Engineer: The binder covers a mostly helical surface, bordered by arginine-bearing loops, on an HTH MerR-type domain-containing protein from Bradyrhizobium.

The target sequence is: MRIGVLARAAGVSVPTIRYYESAGLLTPPGRQGGQRIYGGEDLKALRLIRHCRELDFSIDETREILASVQRRLPCSETKTYAEKHLGSIRKKIAELRALEATVAALVSGCEATCSGSAAPDCVILQAGVANCG

The 75-residue minibinder starts as: QSYEEMLAYLAAHPRAQKLFIDYLDRIHEAIRDPARREFVRQNGGSLSADGEFENEDFSEFLIYAAFQRFMREHQ

This is the structural model for those sequences.
Amino acid sequence: MRIGVLARAAGVSVPTIRYYESAGLLTPPGRQGGQRIYGGEDLKALRLIRHCRELDFSIDETREILASVQRRLPCSETKTYAEKHLGSIRKKIAELRALEATVAALVSGCEATCSGSAAPDCVILQAGVANCG
Amino acid sequence: QSYEEMLAYLAAHPRAQKLFIDYLDRIHEAIRDPARREFVRQNGGSLSADGEFENEDFSEFLIYAAFQRFMREHQ
């Protein structure tokens, strides 16, 4: 199939497919009449890549998962990548909770001291510069 | 080559790469493109009904142009 047909079937834009080829996620396709010709394996790969992206895997993690599936490696290896990714997600959650607490404290300080100041003079904007004695 | 430099940059910066791919997947509406139209005319290429290019060399030009715009917006 031509790249436009593949893009529609996979729900991915043509530039993204071409980027995935350049980035080494897709094998460069065969050509017919100077046109790239894709097969069912390319569609399966794109659907897997899209699924990994929806789960917030990095491109490098997605490449490893895709290679494991294409080599028919044991499910335990895919589980290992998923467990590592879950740990990453938990780290990000902890970091976002710390950020949430910091911003909440700044908002509370703004409510107590801010009286209609313009954005450059706002306590929130200045807290990182002036505030920790 | 500029395109190759883009590939190396994105490979070295996984967070930027992720954001760029999300941006790239929406690019047909995000790129205002006199240069795309002119490049297609100069190279005898054709556009699909959805405005996607069938000229593969021009696809790299568009990807790089999208990258340049993406980098300006994330300065």

How do they meet?

Analyst: All three binder helices gather around the target's Tyr19. Helix 1 also reaches target Ser22, helix 2 spans target Ser13 and Ile59, and helix 3 faces target Arg18. These structures and all the effects that follow are computed predictions, untested by experiment. Every substitution is in the binder, and each design is compared with the parent sequence, meaning the best one so far.

Engineer: What do Y3D, Q17V and E54H do together?

Analyst: Binder Tyr3 hydrogen-bonds to target Ser22, Gln17 hydrogen-bonds to target Tyr19, and Glu54 grazes target Arg2. Predicted affinity is far lower. No reliable bound arrangement emerges, so the loss of those hydrogen bonds is only a possible cause.

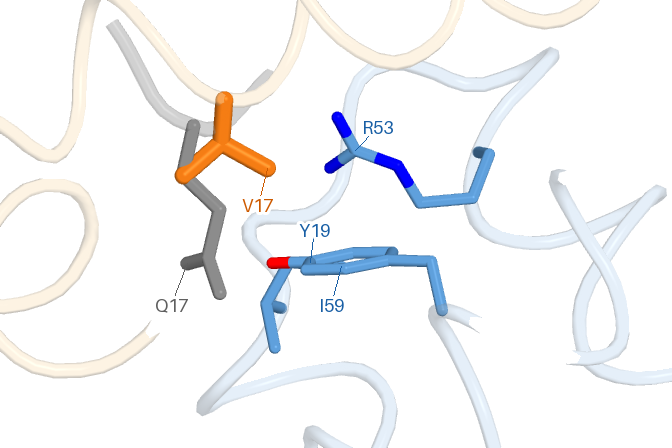
Q17V with target Tyr19, Arg53 and Ile59, showing the old side chain in gray, the new in orange and target residues in blue. Throughout, dashed lines are the polar contacts of just the one model drawn; the description keeps to bonds found in a majority of the models.

Engineer: And I21Y alone?

Analyst: Ile21, on binder helix 2, nestles among target Tyr19, Tyr20, Arg53 and Ile59. The design is predicted to bind far worse. It cannot be placed with confidence, probably because the tyrosine ring is too bulky for that space.

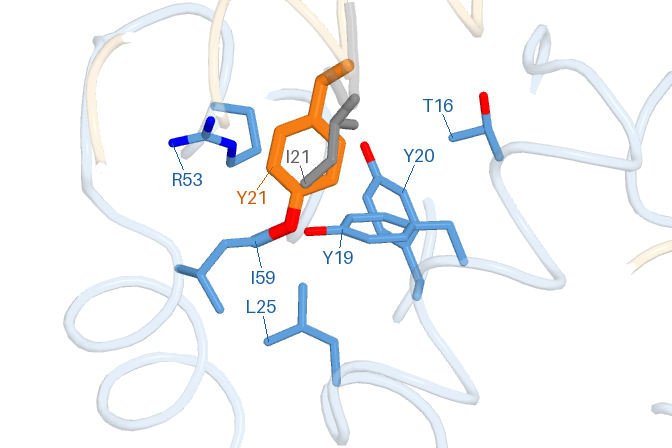
I21Y among target Tyr19, Tyr20, Arg53 and Ile59.

Engineer: What about A11R, Q17E and K18L?

Analyst: Binder Ala11 has no lasting contact, Gln17 meets target Tyr19 and Ile59, and Lys18 forms a salt bridge with target Asp56 and a backbone hydrogen bond to Arg53. The combination is predicted to boost binding and becomes the parent sequence. Glu17 keeps the glutamine's contacts, Leu18 rests against target Ser58 and Ile59, and Arg11 lies near the like-charged target Arg63. Nonpolar packing may outweigh an exposed salt bridge, though no substitution is isolated.

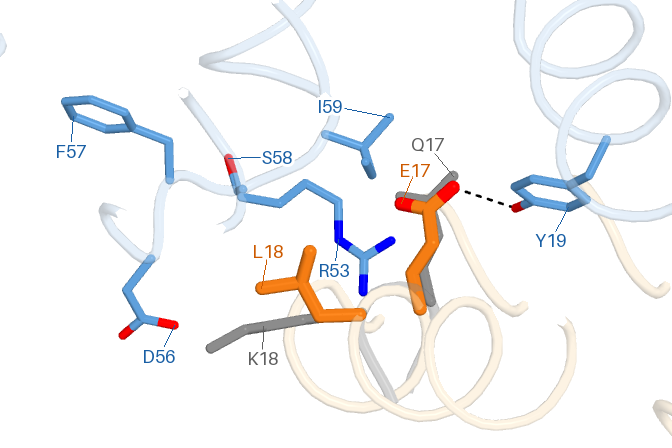
K18L and Q17E beside target Tyr19, Asp56, Ser58 and Ile59.

Engineer: What happens with E17Q and L18K, leaving Arg11 in place?

Analyst: Binder Glu17 bonds to target Tyr19, while Leu18 covers target Ser58 and Ile59. Reverting them lowers predicted affinity. Gln17 holds the hydrogen bond and Lys18 regains target Asp56, but the leucine's packing goes. This suggests that the Glu17 and Leu18 pair contributes beyond anything Arg11 does.

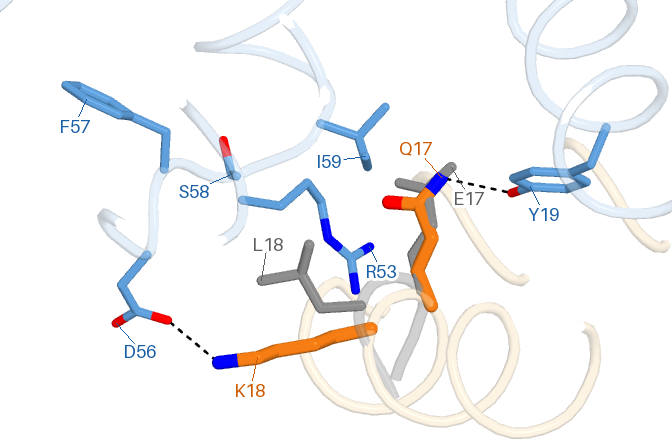
L18K and E17Q beside target Tyr19, Asp56, Ser58 and Ile59.

Engineer: How about L7P with F53E?

Analyst: Leu7 in binder helix 1 lies against target Tyr19 and Ser22, and Phe53 in the binder loop brushes target Ile3 and Val14. The modelled interface deteriorates. Pro7 touches target Ser22 and Ala23 but misses Tyr19, Glu53 finds no steady partner, and binder Tyr3 loses its hydrogen bond. Proline may distort the helix, although either substitution could be responsible.

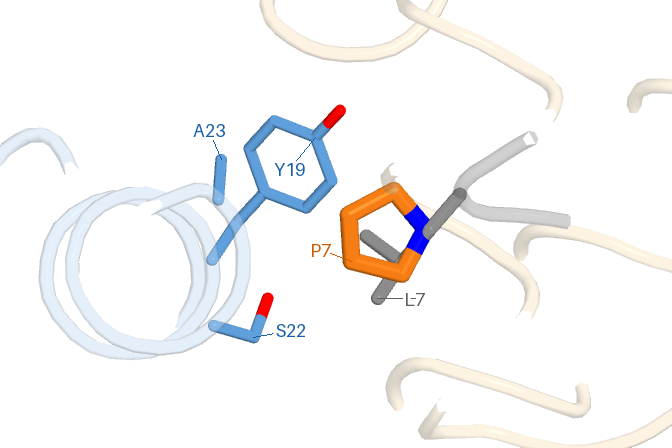
L7P near target Tyr19, Ser22 and Ala23.

Engineer: And E17I with E52D?

Analyst: Binder Glu17 hydrogen-bonds to target Tyr19, and the loop's Glu52 leans on target Val14. This pair is predicted to diminish binding greatly. There is no trustworthy complex to inspect, but isoleucine cannot make that side-chain bond, and the shorter aspartate may fall short of Val14.

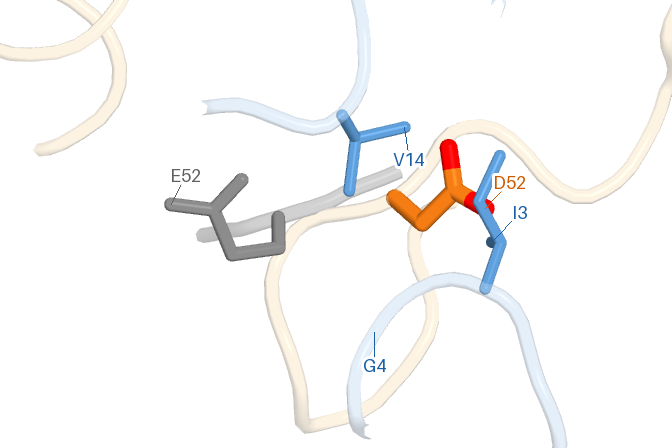
E52D, overlaid on the parent sequence's pose, with target Ile3, Gly4 and Val14.

Engineer: What do G51D and F53P do in that loop?

Analyst: Binder Gly51 makes no consistent contact, and Phe53 only skims target Ile3 and Val14. Predicted affinity is higher, and both substitutions join the parent sequence. Their own contacts hardly change, but binder His28 and Leu62 now reach target Pro15, while Leu24 and Asp25 give up some contacts. Replacing glycine and adding proline may stiffen the loop in a useful shape.

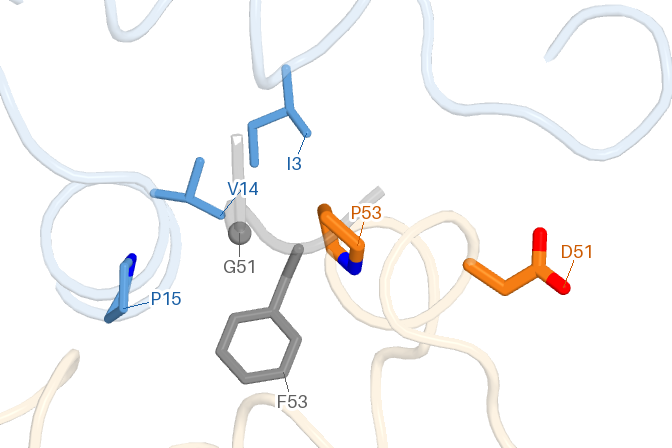
F53P and G51D with target Ile3, Val14 and Pro15.

Engineer: What does L7Y do?

Analyst: Binder Leu7 sits on target Tyr19 and Ser22. Predicted affinity is essentially unchanged, so leucine stays. The new tyrosine keeps target Tyr19 and trades Ser22 for Ala23, suggesting room for a larger side chain without a net benefit.

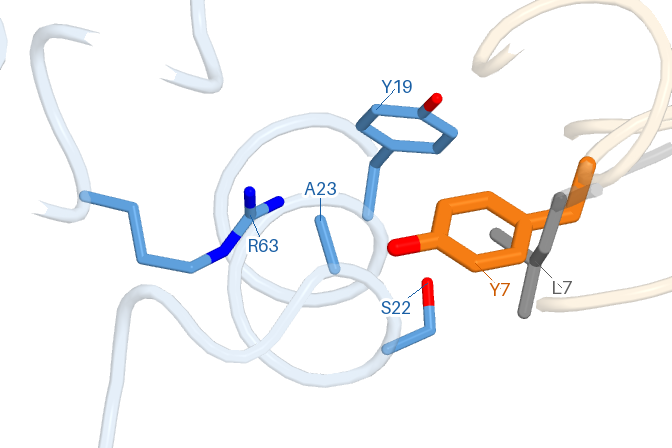
L7Y near target Tyr19, Ser22, Ala23 and Arg63.

Engineer: How do L10Y, S59D and I63Q fare?

Analyst: Binder Leu10 touches target Tyr19. On helix 3, Ser59 meets target Arg18, and Ile63 spans target Pro15, Arg18 and Tyr19. The modelled interface deteriorates sharply. Asp59 gains salt bridges to target Arg18 and Arg36, but binder Glu56 loses its bridge to Arg36. Tyr10 scarcely reaches target Tyr19, and Gln63 retains only that residue. The new charge pairs probably cannot repay the lost packing.

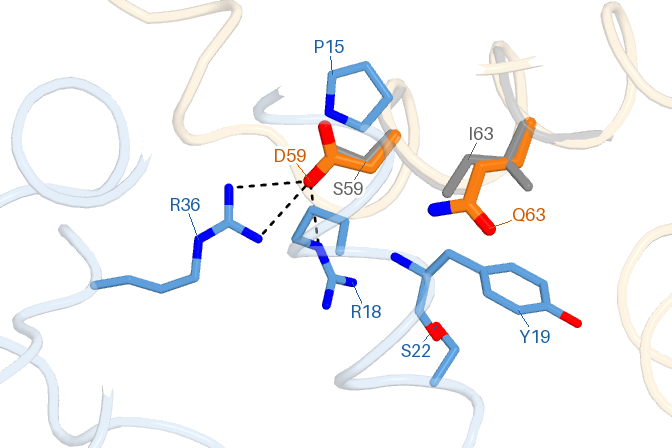
I63Q and S59D with target Pro15, Arg18, Tyr19 and Arg36.

Engineer: What about L18N and R69L?

Analyst: Binder Leu18 lies over target Ser58 and Ile59, whereas Arg69 in helix 3 has no regular partner. The design is predicted to bind worse. Asn18 makes hydrogen bonds involving backbone atoms with target Arg53 and Phe57, and Leu69 stays unengaged. Losing the leucine's packing is the likelier cause, consistent with the lysine design.

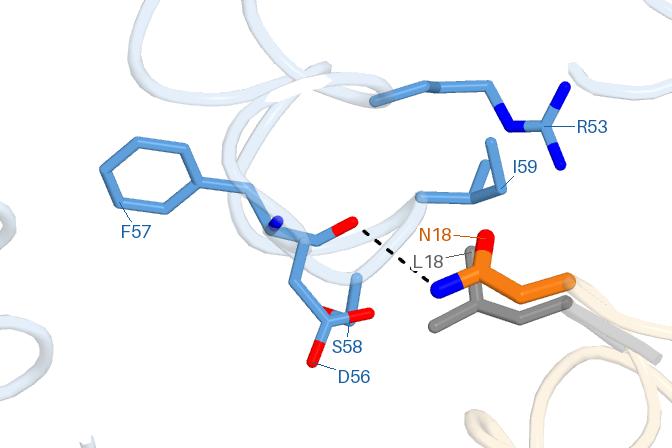
L18N beside target Arg53, Phe57, Ser58 and Ile59.

Engineer: And L7H, R11Y and D25N?

Analyst: Binder Leu7 contacts target Tyr19 and Ser22, Arg11 is near target Arg63, and Asp25 hydrogen-bonds to target Ser13 and Thr16. Predicted affinity is much lower. The binder shifts, with His7 bonding to target Ser22 and Ala23, Tyr11 bonding to target Arg63, and Asn25 keeping only Ser13. Asp25 may help set the binder's position, but the shift makes the cause hard to assign.

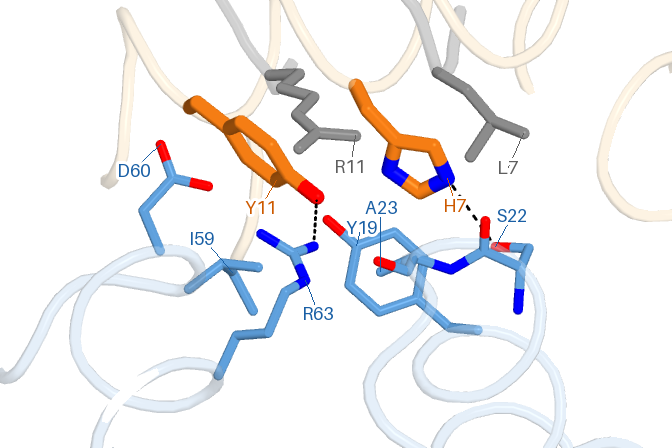
L7H and R11Y with target Tyr19, Ser22, Ala23, Ile59 and Arg63.

Engineer: What follows from E17L, E54Y and E56D?

Analyst: Binder Glu17 bonds to target Tyr19, Glu54 pairs with target Arg2, and Glu56 with target Arg31 and Arg36. These substitutions are predicted to diminish binding severely. Leu17 still packs but has no hydrogen bond, and its neighbor Leu18 leaves target Ser58 and Ile59. Tyr54 meets target Ile3, while Asp56 bridges target Arg18 and Arg36. Valine, isoleucine and leucine at binder position 17 all accompany large predicted losses, which suggests a need for polarity, although none occurs alone.

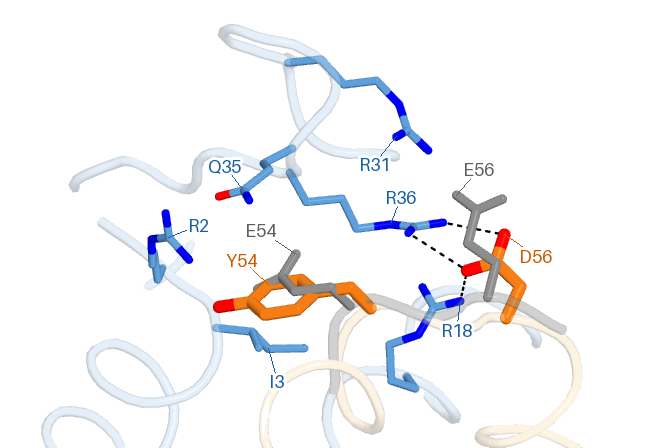
E54Y and E56D with target Arg2, Ile3, Arg18, Arg31 and Arg36.

Engineer: What does E60R do alone?

Analyst: Glu60, on binder helix 3, has no persistent target contact. The modelled interface improves, and Arg60 enters the parent sequence. It only grazes target Ser22, but target Arg18 gains a salt bridge with binder Glu56 and a hydrogen bond to the backbone of Pro53. The effect looks indirect: removing a competing negative charge may free Arg18 for those partners.

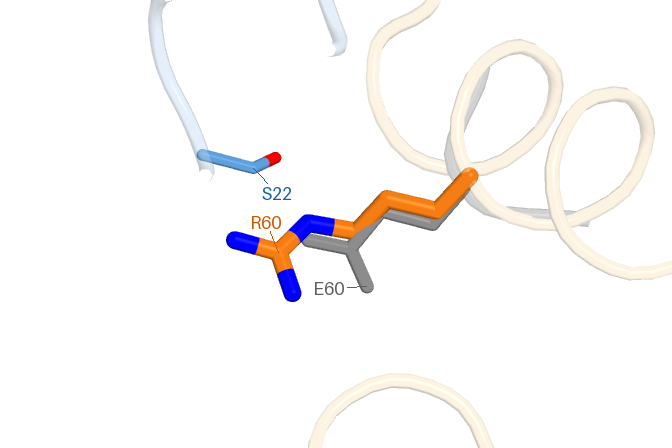
E60R near target Ser22.

Engineer: How about I21R with L62V?

Analyst: Binder Ile21 contacts target Tyr19, Tyr20, Arg53 and Ile59, and Leu62 lightly meets target Pro15. Predicted affinity is lower. Arg21 keeps both tyrosines and bonds to the backbone of target Phe57, while Val62 settles on Pro15. Binder positions 18 and 21 both lose target Ile59, so a long, charged side chain seems a poor fit here.

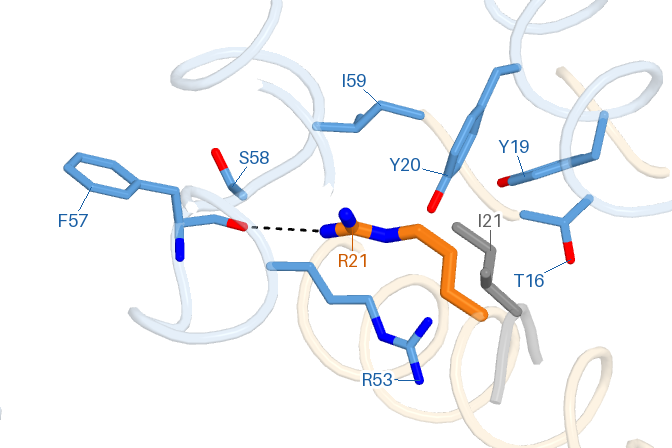
I21R among target Tyr19, Tyr20, Phe57 and Ile59.

Engineer: And I21V with I63E?

Analyst: Binder Ile21 fills that same site, and Ile63 covers target Pro15, Arg18 and Tyr19. This design is predicted to bind worse. Val21 reaches only target Tyr19 and Tyr20, Glu63 only Tyr19, and binder Glu56 loses its bridge to target Arg31. Thinner packing at either position could explain it.

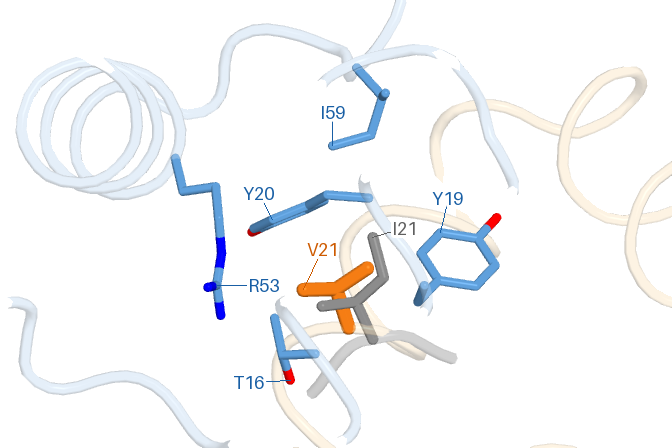
I21V among target Tyr19, Tyr20, Arg53 and Ile59.

Engineer: What happens with E54V?

Analyst: Glu54 in the binder loop forms a salt bridge with target Arg2. Predicted binding stays about level, and the parent sequence is kept. Val54 just brushes target Ile3, Arg18 and Gln35. The bridge apparently adds little, perhaps because water competes for both charges.

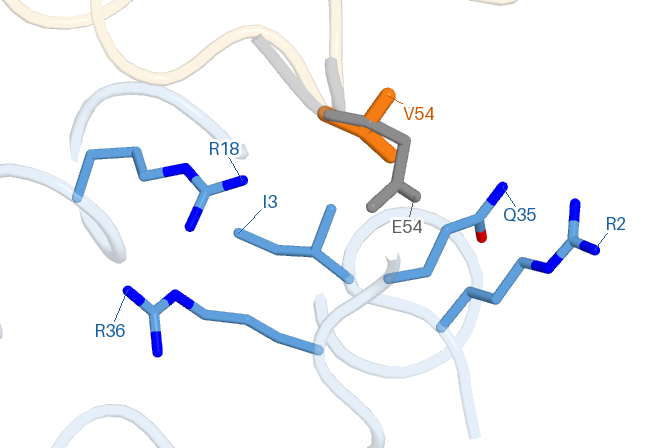
E54V with target Arg2, Ile3, Arg18 and Gln35.

Engineer: And Y3N?

Analyst: Binder Tyr3 rests on target Ser22 and hydrogen-bonds to it. There is no appreciable change in predicted affinity, so tyrosine remains. Asn3 has no stable contact, while binder Asp25 gains a salt bridge to target Arg53. The tyrosine's contact seems dispensable, or is offset elsewhere.

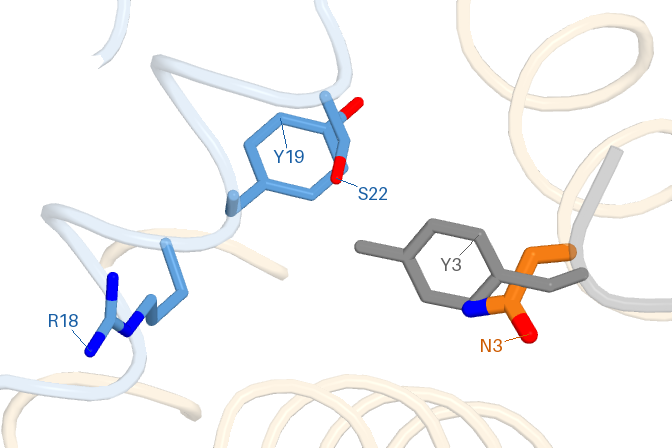
Y3N near target Arg18, Tyr19 and Ser22.

Engineer: Where does that leave the parent sequence?

Analyst: The best design overall carries A11R, Q17E, K18L, G51D, F53P and E60R. It is predicted to bind far better than the start, with a confidently modelled interface.

Its sequence is: QSYEEMLAYLRAHPRAELLFIDYLDRIHEAIRDPARREFVRQNGGSLSADDEPENEDFSRFLIYAAFQRFMREHQ

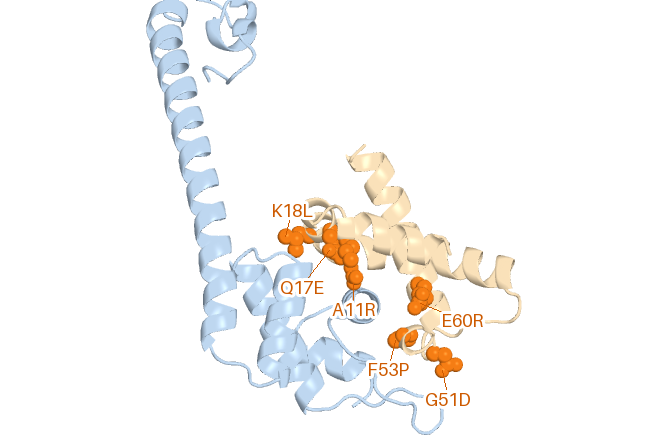
The whole final complex, with the target pale blue, the binder pale orange and side chains that differ from the start as orange spheres.

Engineer: What does this target want from a binder?

Analyst: The predictions favor nonpolar packing around target Tyr19, Ile59 and Pro15. Binder Ile21 is central, supported by Leu18 and Ile63, with Leu7, Leu10, Phe20 and Leu24 also surrounding Tyr19. Binder position 17 appears to need a hydrogen-bonding side chain such as glutamate.

Around that core, the favored design places acidic binder residues against polar partners: Asp22 at target Arg53, Asp25 at target Ser13 and Thr16, and Glu56 among target Arg18, Arg31 and Arg36. The predictions also favor Asp51 with Pro53 in the binder loop and Arg60 in helix 3, while the binder tolerates Asn3, Tyr7 or Val54.

They weigh most clearly against tyrosine at binder position 21. Less certainly, because those substitutions come in groups, they disfavor arginine or valine there, nonpolar residues at 17, polar ones at 18 or 63, and proline at 7. Extra hydrogen bonds and salt bridges are not expected to make up for lost core packing.